Reshaping a nanobody against a Halomonas helix-turn-helix domain protein

The surface covered by the nanobody consisted of a helix, the loop following it and parts of neighbouring helices in an HTH domain protein from Halomonas. It offered small and branched nonpolar side chains, several charges and exposed backbone. Nothing was measured in a laboratory: every structure and outcome was a computed prediction.

Target sequence: MSTASHTCDTDPSDPPPRRCPDLDVRDLEQRTRLMRIITRLIAISDLGSRDIARRAGLPMQKISDLLAGRLEQLTLDELRTLRRTIDPEFTAS

Starting nanobody: QVQLQESGGGLVQPGGSLRLSCAASGSIFDIDRSGWYRQPPGKQREWVATIFSSDLPFYADSVKGRFAISRDNAKNTVYLQMNDLKPEDTAVYYCNANDSDGRSWGQGTQVTVSS

Modelled complex:
């Protein structure tokens, strides 16, 4: 039953997860889904990247990273902020 | 300031294909996305497709699977390959490009799908 590994446990018998698949996979899936939603909303919006950055309170580099698909350069919290920033503008059209 | 110039429109039969081109010039270094919109007769302009600096494309549901957007960075040109054209695709097609300051538009090219 102890299949492989001692590397993905968080209890006394579980080492801290460096790459616990369940946690990493869920986080990556959430970030990927948010990125796709946000970029689709940006694709249909009139907002420029500077305006998006200003409204979200994020540096321009973060918008550039988003639009280039550099998933690891944005946190989940930053992605949620971007969605809130863009989504109200889209729905209020 | 970015200038955009469309070409490639015309008259085509249903089921036919056309390729639109959009050449960008001017202050093009900050462009982070380009795309296509269309305005059917008597209707509002509607989004068709967008391509980002990552080469990641997005499409309206009505054209997905039939249209393909692409980019040639060496020529600063964005293309819209339109296949399996339908009468509902009849519209003036406008390209656009966004930079950090906003959106720029071309003058439009007419696409007519009619038997």
């Amino acid at each position: 039953m102890s299949t492989a590994s001692h590397t993905c446990d968080t209890d006394p018998s579980d080492p801290p997860p460096r790459r616990c698949p369940d946690l990493d996979v869920r986080d990556l899936e959430q970030r990927t889904r948010l990125m796709r939603i946000i970029t689709r909303l940006i694709a249909i919006s009139d907002l420029g990247s500077r305006d998006i950055a200003r409204r979200a309170g994020l540096p321009m580099q973060k918008i550039s990273d988003l639009l280039a698909g550099r998933l690891e350069q944005l946190t989940l919290d930053e992605l949620r902020t971007l969605r809130r920033t863009i989504d109200p503008e889209f729905t209020a059209s | 300031q970015v200038q955009l110039q469309e070409s490639g429109g015309g008259l085509v039969q249903p089921g036919g294909s056309l390729r639109l081109s959009c050449a960008a010039s001017g202050s093009i270094f900050d462009i982070d996305r380009s795309g296509w919109y269309r305005q059917p007769p008597g209707k509002q302009r509607e989004w068709v497709a967008t391509i980002f600096s990552s080469d990641l494309p997005f499409y309206a549901d009505s054209v997905k699977g039939r249209f393909a957007i692409s980019r040639d960075n060496a020529k600063n040109t964005v293309y819209l390959q339109m296949n399996d054209l339908k009468p509902e695709d009849t519209a003036v097609y406008y390209c656009n490009a966004n930079d950090s300051d906003g959106r720029s538009w071309g003058q439009g090219t007419q696409v007519t799908v009619s038997s």

Residues were numbered sequentially along each chain, not by an antibody scheme. At the outset, binder F52 in CDR2 lay against target T39, I42, A43 and L67, while framework W47 covered target R40, A43 and I44. In CDR1, binder D32 and R33 hydrogen-bonded to target S49 and the L47 backbone, respectively. In CDR3, binder D101 and R103 formed salt bridges with target R50 and D46. Each step modified the best design so far, the incumbent, and only improvements were carried forward.

In step 1, the predicted effect on binding of T to H at position 50, S to G at position 53 and Y to R at position 59 was negative. Binder T50 had hydrogen-bonded to the backbone of target A43, S53 had grazed target L67 and A68, and the Y59 backbone had bonded to target R40. The variant could not be placed reliably, so crowding by histidine was only one possible cause.

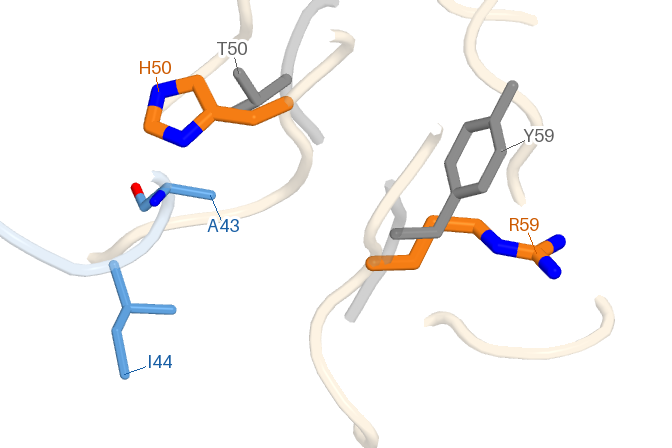
T to H at position 50 and Y to R at position 59, with old side chains in gray, new ones in orange and target A43 and I44 in blue. Only one of the repeated predictions is pictured each time, with dashes for its possible hydrogen bonds; the text goes by what most predictions agree on, which may be fewer bonds.

Step 2, S to R at position 53 and F to L at position 58, was predicted to bind more tightly than the incumbent, and replaced it. Leucine preserved the packing against target T39 and R40, while arginine only brushed target L67. Elsewhere, binder Y37 and D99 gained hydrogen bonds to the backbone of target I44 and S49, and S100 settled against target R50. This suggested a shift in seating, attributable to neither change alone.

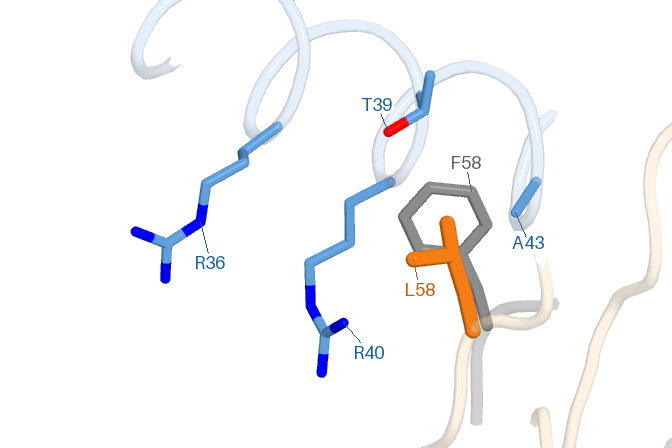
F to L at position 58, beside target R36, T39, R40 and A43.

For step 3, F to N at position 52, L to P at position 58 and D to V at position 101, modelled binding was much lower. No dependable complex emerged. The changes removed the central aromatic ring and the charge paired with target R50, and proline may have distorted the segment facing target T39 and R40.

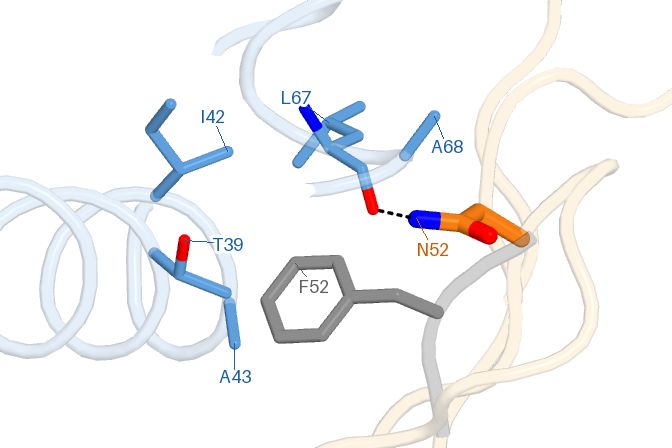
F to N at position 52, among target T39, I42, A43 and L67.

The calculations for step 4 indicated that F to L at position 52, S to Y at position 54 and L to G at position 58 strongly disfavored complex formation. Binder S54 had shared a backbone hydrogen bond with target L67 and rested on A68. The new arrangement was uncertain, but shrinking binder positions 52 and 58 together plausibly left the helix poorly covered.

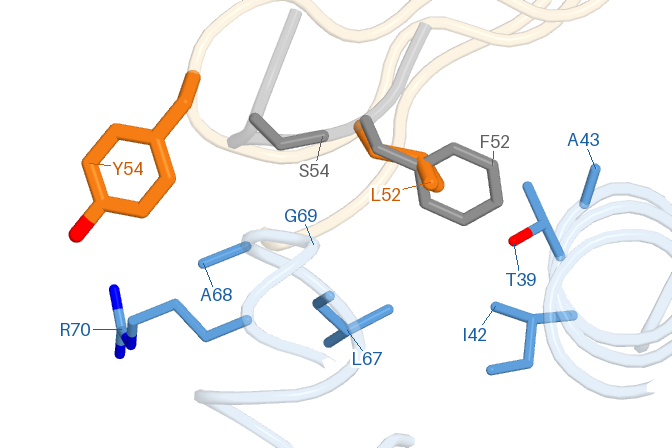
F to L at position 52 and S to Y at position 54, near target T39, I42, A43, L67 and A68.

In step 5, the computed effect of R to G at position 33 was strongly negative. The arginine had lain against target I42 and hydrogen-bonded to the backbone of I42, S45 and L47. Its guanidinium group suited the free carbonyls typical of a helix end, and without this side chain no convincing binding mode was found.

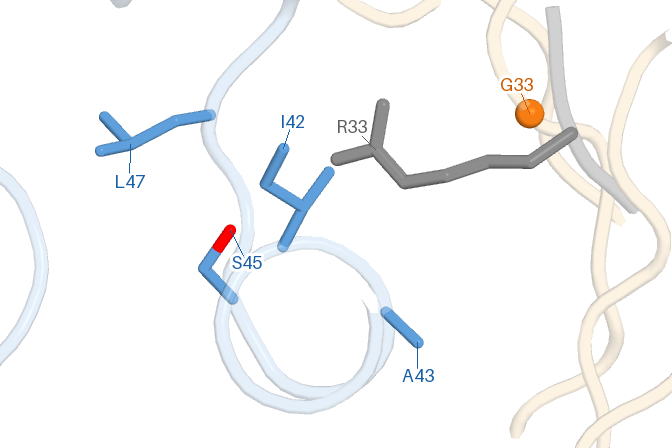
R to G at position 33, with target I42, A43, S45 and L47.

Step 6, D to N at position 32, was expected to tighten binding and gave the new incumbent. Asparagine stayed against target L67 but gave up the hydrogen bond to S49. Binder N98 and R103 gained bonds to the backbone of target D46 and A43, while S100 lost one to target R50. The benefit therefore appeared indirect.

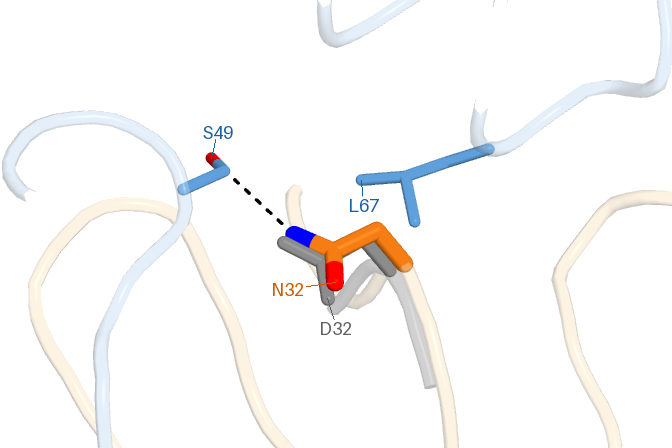
D to N at position 32, beside target S49 and L67.

For step 7, S to T at position 34, F to Y at position 52 and D to T at position 99, predicted binding was much lower. Binder S34 had made no steady contact, F52 had occupied the nonpolar patch, and D99 had paired backbones with target S49. Without a trustworthy structure, the loss could not be traced.

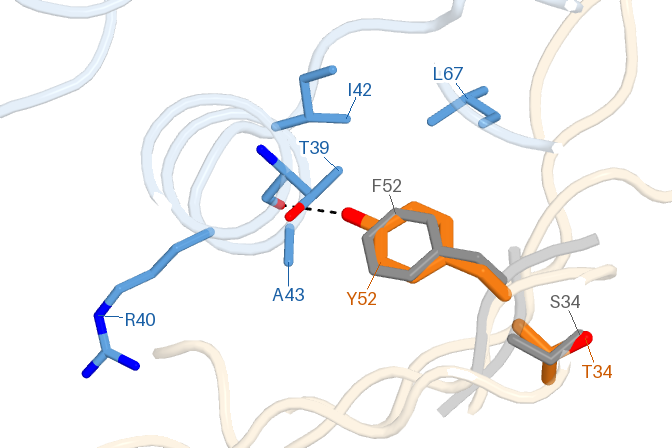
F to Y at position 52 and S to T at position 34, with target T39, I42, A43 and L67.

In step 8, R to E at position 33, S to Y at position 100 and D to G at position 101 were calculated to disfavor the complex heavily. No reliable placement resulted. Glutamate could not donate the arginine's hydrogen bonds, and glycine could not form the salt bridge to target R50. The role of tyrosine, at a site whose backbone had bonded to target S49 and R50, remained unknown.

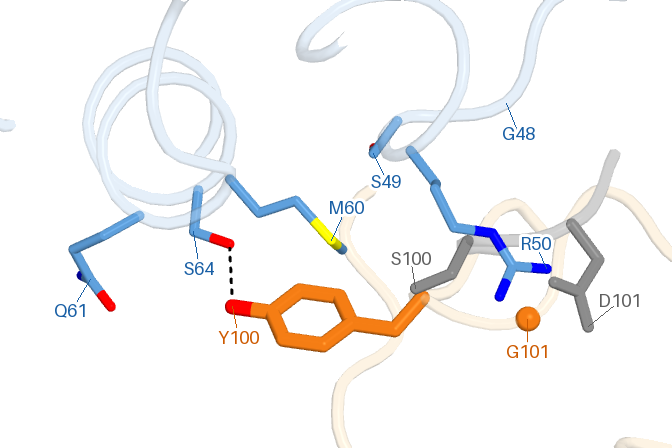
S to Y at position 100 and D to G at position 101, near target G48, S49, R50 and M60.

In step 9, the modelled effect of F to Y at position 52 and D to T at position 99 was strongly negative. Tyrosine retained the ring's packing and added hydrogen bonds to the backbone of target T39 and A43, and threonine kept the backbone bond to target S49. Binder N98 lost its bond to target D46, but the contacts hardly explained so large a fall.

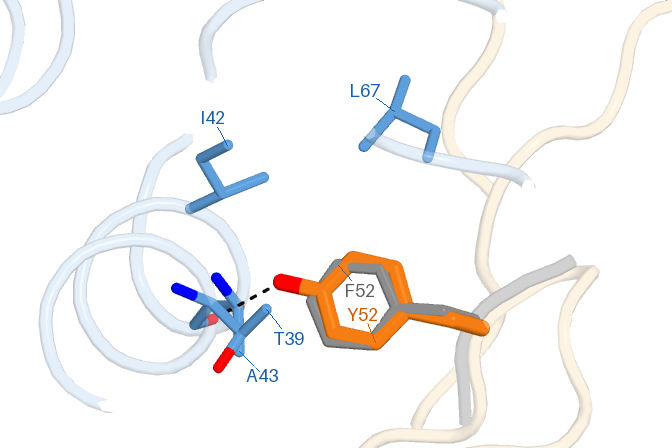
F to Y at position 52, among target T39, I42, A43 and L67.

Step 10, T to I at position 50 and L to Y at position 58, was predicted to bind far more loosely than the incumbent. Binder T50 had rested on target A43, and L58 on target T39 and R40. Larger side chains may have held the helix away, although the variant's position was too uncertain to confirm this.

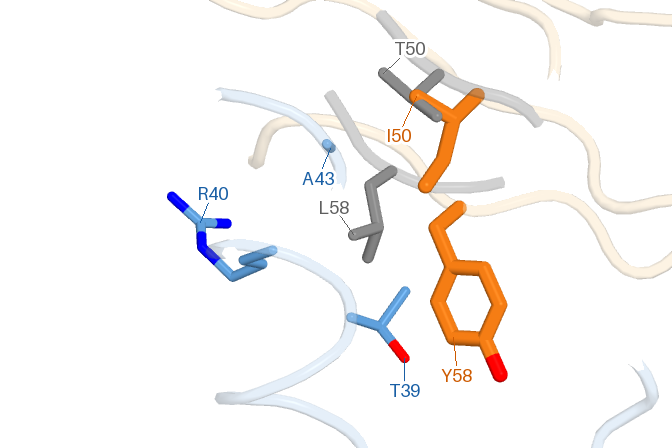
L to Y at position 58 and T to I at position 50, with target T39, R40 and A43.

For step 11, N to V at position 98, computed binding was much lower. Asparagine had hydrogen-bonded to the backbone of target D46 and L47, whereas valine merely skimmed L47 and G48. Binder S100 also lost its backbone bond to target S49. In this incumbent, the asparagine apparently helped to hold CDR3 against the loop.

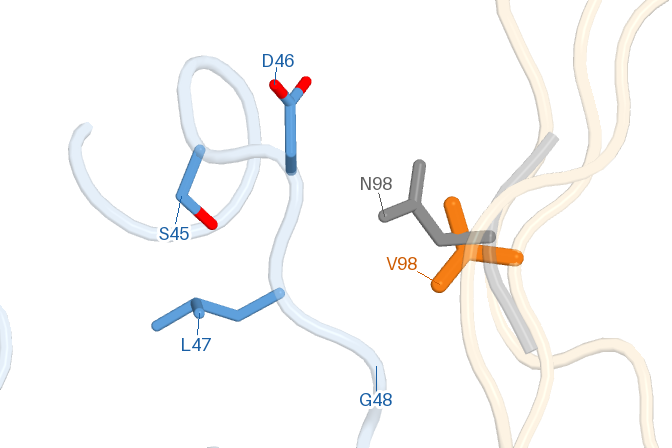
N to V at position 98, beside target S45, D46, L47 and G48.

The calculations for step 12 indicated that R to G at position 33 and S to P at position 100 strongly disfavored association. No credible complex was obtained. Losing the arginine had already been enough for a large fall, so any further cost of proline, which lacks a backbone hydrogen to donate near target S49 and R50, was hidden.

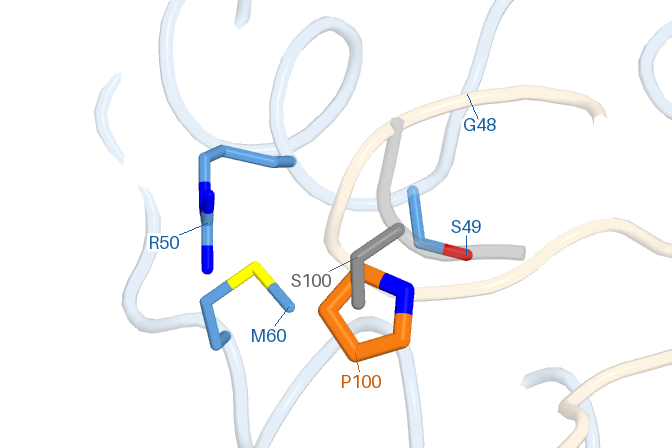
S to P at position 100, near target G48, S49, R50 and M60.

In step 13, the predicted effect of S to T at position 54, L to I at position 56 and Y to F at position 59 was strongly negative. Threonine still met target A68 but lost the backbone bond to L67, isoleucine left target T39, and phenylalanine lost a faint contact with target R40. Binder N98 and R103 also shed bonds to the target backbone, suggesting that conservative CDR2 changes could unsettle CDR3.

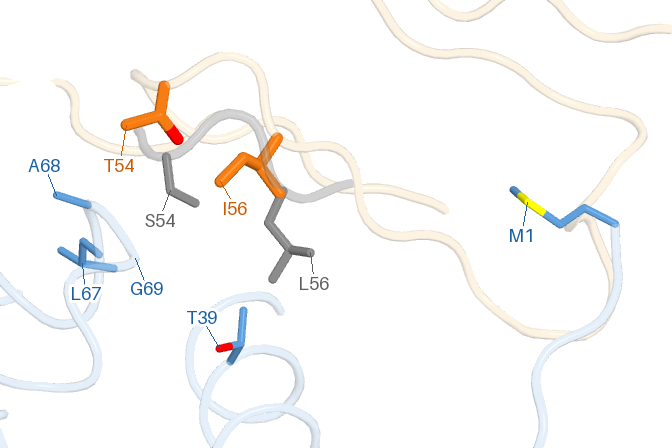
S to T at position 54 and L to I at position 56, with target T39, L67, A68 and G69.

Step 14, L to R at position 56 and S to L at position 100, was about equal to the incumbent in predicted binding and was not kept. Arginine traded packing on target T39 for glancing contacts with T39, L66 and G69. Leucine preserved the packing on target R50 and the backbone bonds to S49 and R50, which did not depend on serine's hydroxyl.

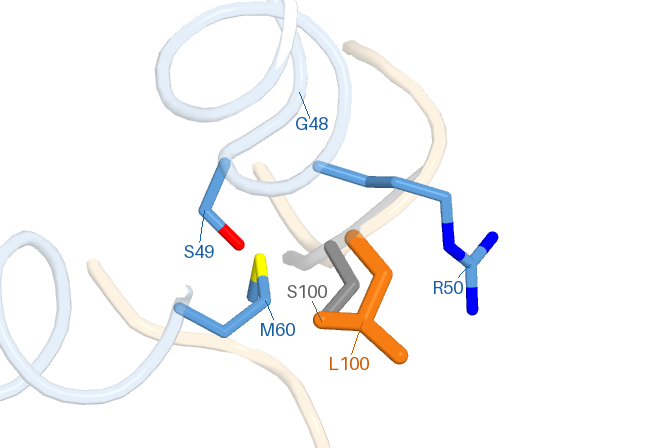
S to L at position 100, near target G48, S49, R50 and M60.

For step 15, F to G at position 52 and D to G at position 101, expected binding was much lower. The variant had no well-defined placement. It lacked both the ring that covered the nonpolar patch and the carboxylate that met target R50, and their separate costs were unresolved.

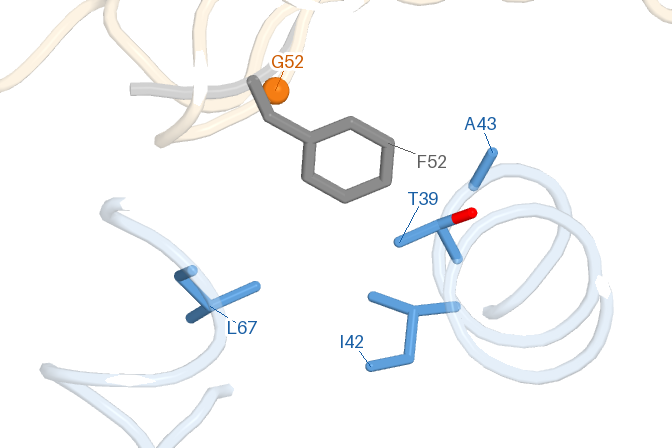
F to G at position 52, laid onto the earlier design's pose, with target T39, I42, A43 and L67.

In step 16, T to Y at position 50, S to H at position 54 and G to S at position 102 were calculated to disfavor the complex strongly. The original small residues had sat by target A43, by L67 and A68, and loosely by D46 to G48, respectively. Crowding was a reasonable inference, though no dependable structure supported it.

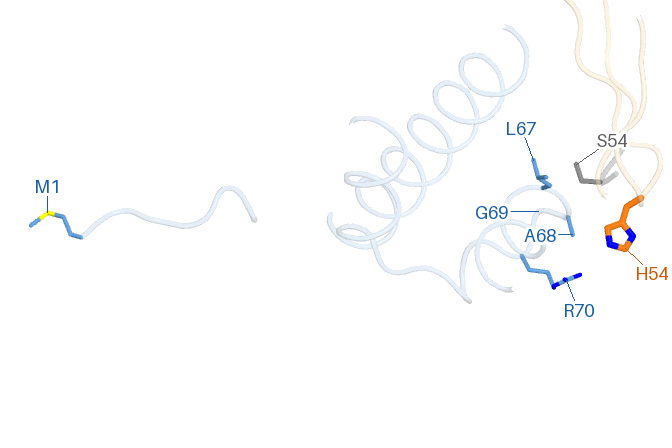
S to H at position 54, beside target L67, A68, G69 and R70.

In step 17, the predicted effect of N to D at position 32, F to Y at position 52 and N to V at position 98 was positive, and all three were retained. Aspartate hydrogen-bonded to both side chain and backbone of target S49. Tyrosine bonded to the backbone of target T39 and A43 while covering I42, A43 and L67, and valine only grazed the loop. Binder R33 gained contacts with target A43 and S45, and S54 a bond to target L67, whereas binder Y37, L58 and D99 lost contacts with target I44, R40 and S49. Valine had been harmful alone, tyrosine had appeared only in poorer variants, and aspartate undid an earlier gain. Together they apparently supported a somewhat different seating.

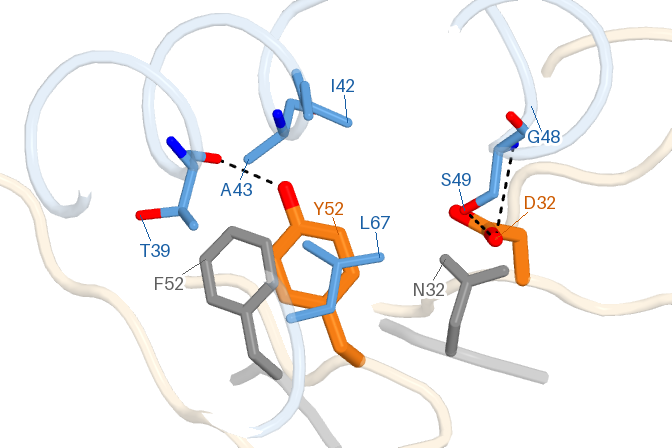
F to Y at position 52 and N to D at position 32, with target T39, I42, A43, S49 and L67.

Step 18, D to T at position 99, was essentially indistinguishable from the incumbent in modelled binding and was not adopted. Aspartate no longer had a steady contact to lose, and threonine just reached target G48, against which binder D32 now also rested. Because the background had changed, this did not settle which change had been costly in step 9.

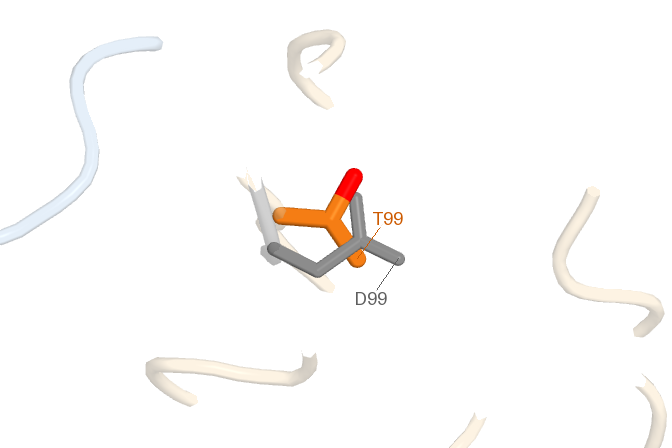
D to T at position 99, with no target residue close enough to be drawn.

The best design was that of step 17, carrying Y52, R53, L58 and V98 in place of the starting residues. It was predicted to bind far better than the start, with moderate confidence in its interface.

Final nanobody: QVQLQESGGGLVQPGGSLRLSCAASGSIFDIDRSGWYRQPPGKQREWVATIYRSDLPLYADSVKGRFAISRDNAKNTVYLQMNDLKPEDTAVYYCNAVDSDGRSWGQGTQVTVSS

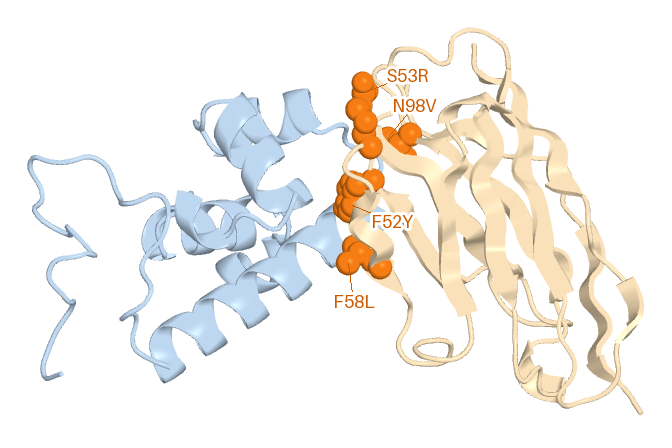
The final complex, with the target in pale blue, the binder in pale orange and side chains differing from the start as orange spheres.

Against this target, the predictions favored a binder that covered the nonpolar patch while hydrogen-bonding to exposed backbone. The clearest requirement was arginine at position 33, facing target I42, S45 and L47. Every incumbent had an aromatic ring at position 52, and in the best design W47, a small T50, L56 and L58 completed the cover of the helix. Binder S54 held the backbone of target L67, D32 met target S49, and R103 paired with target D46. Positions 56 and 100 tolerated a joint substitution, and position 99 tolerated threonine in the final background.

The predictions argued against replacing binder R33 and, on the weaker evidence of combined changes, against enlarging positions 50 or 54, removing the ring at 52 or the acid at 101, or placing glycine or proline at 58. They favored choosing positions 32, 52 and 98 as a set, since tyrosine at 52 and valine at 98 formed part of an improvement only together and alongside aspartate at 32.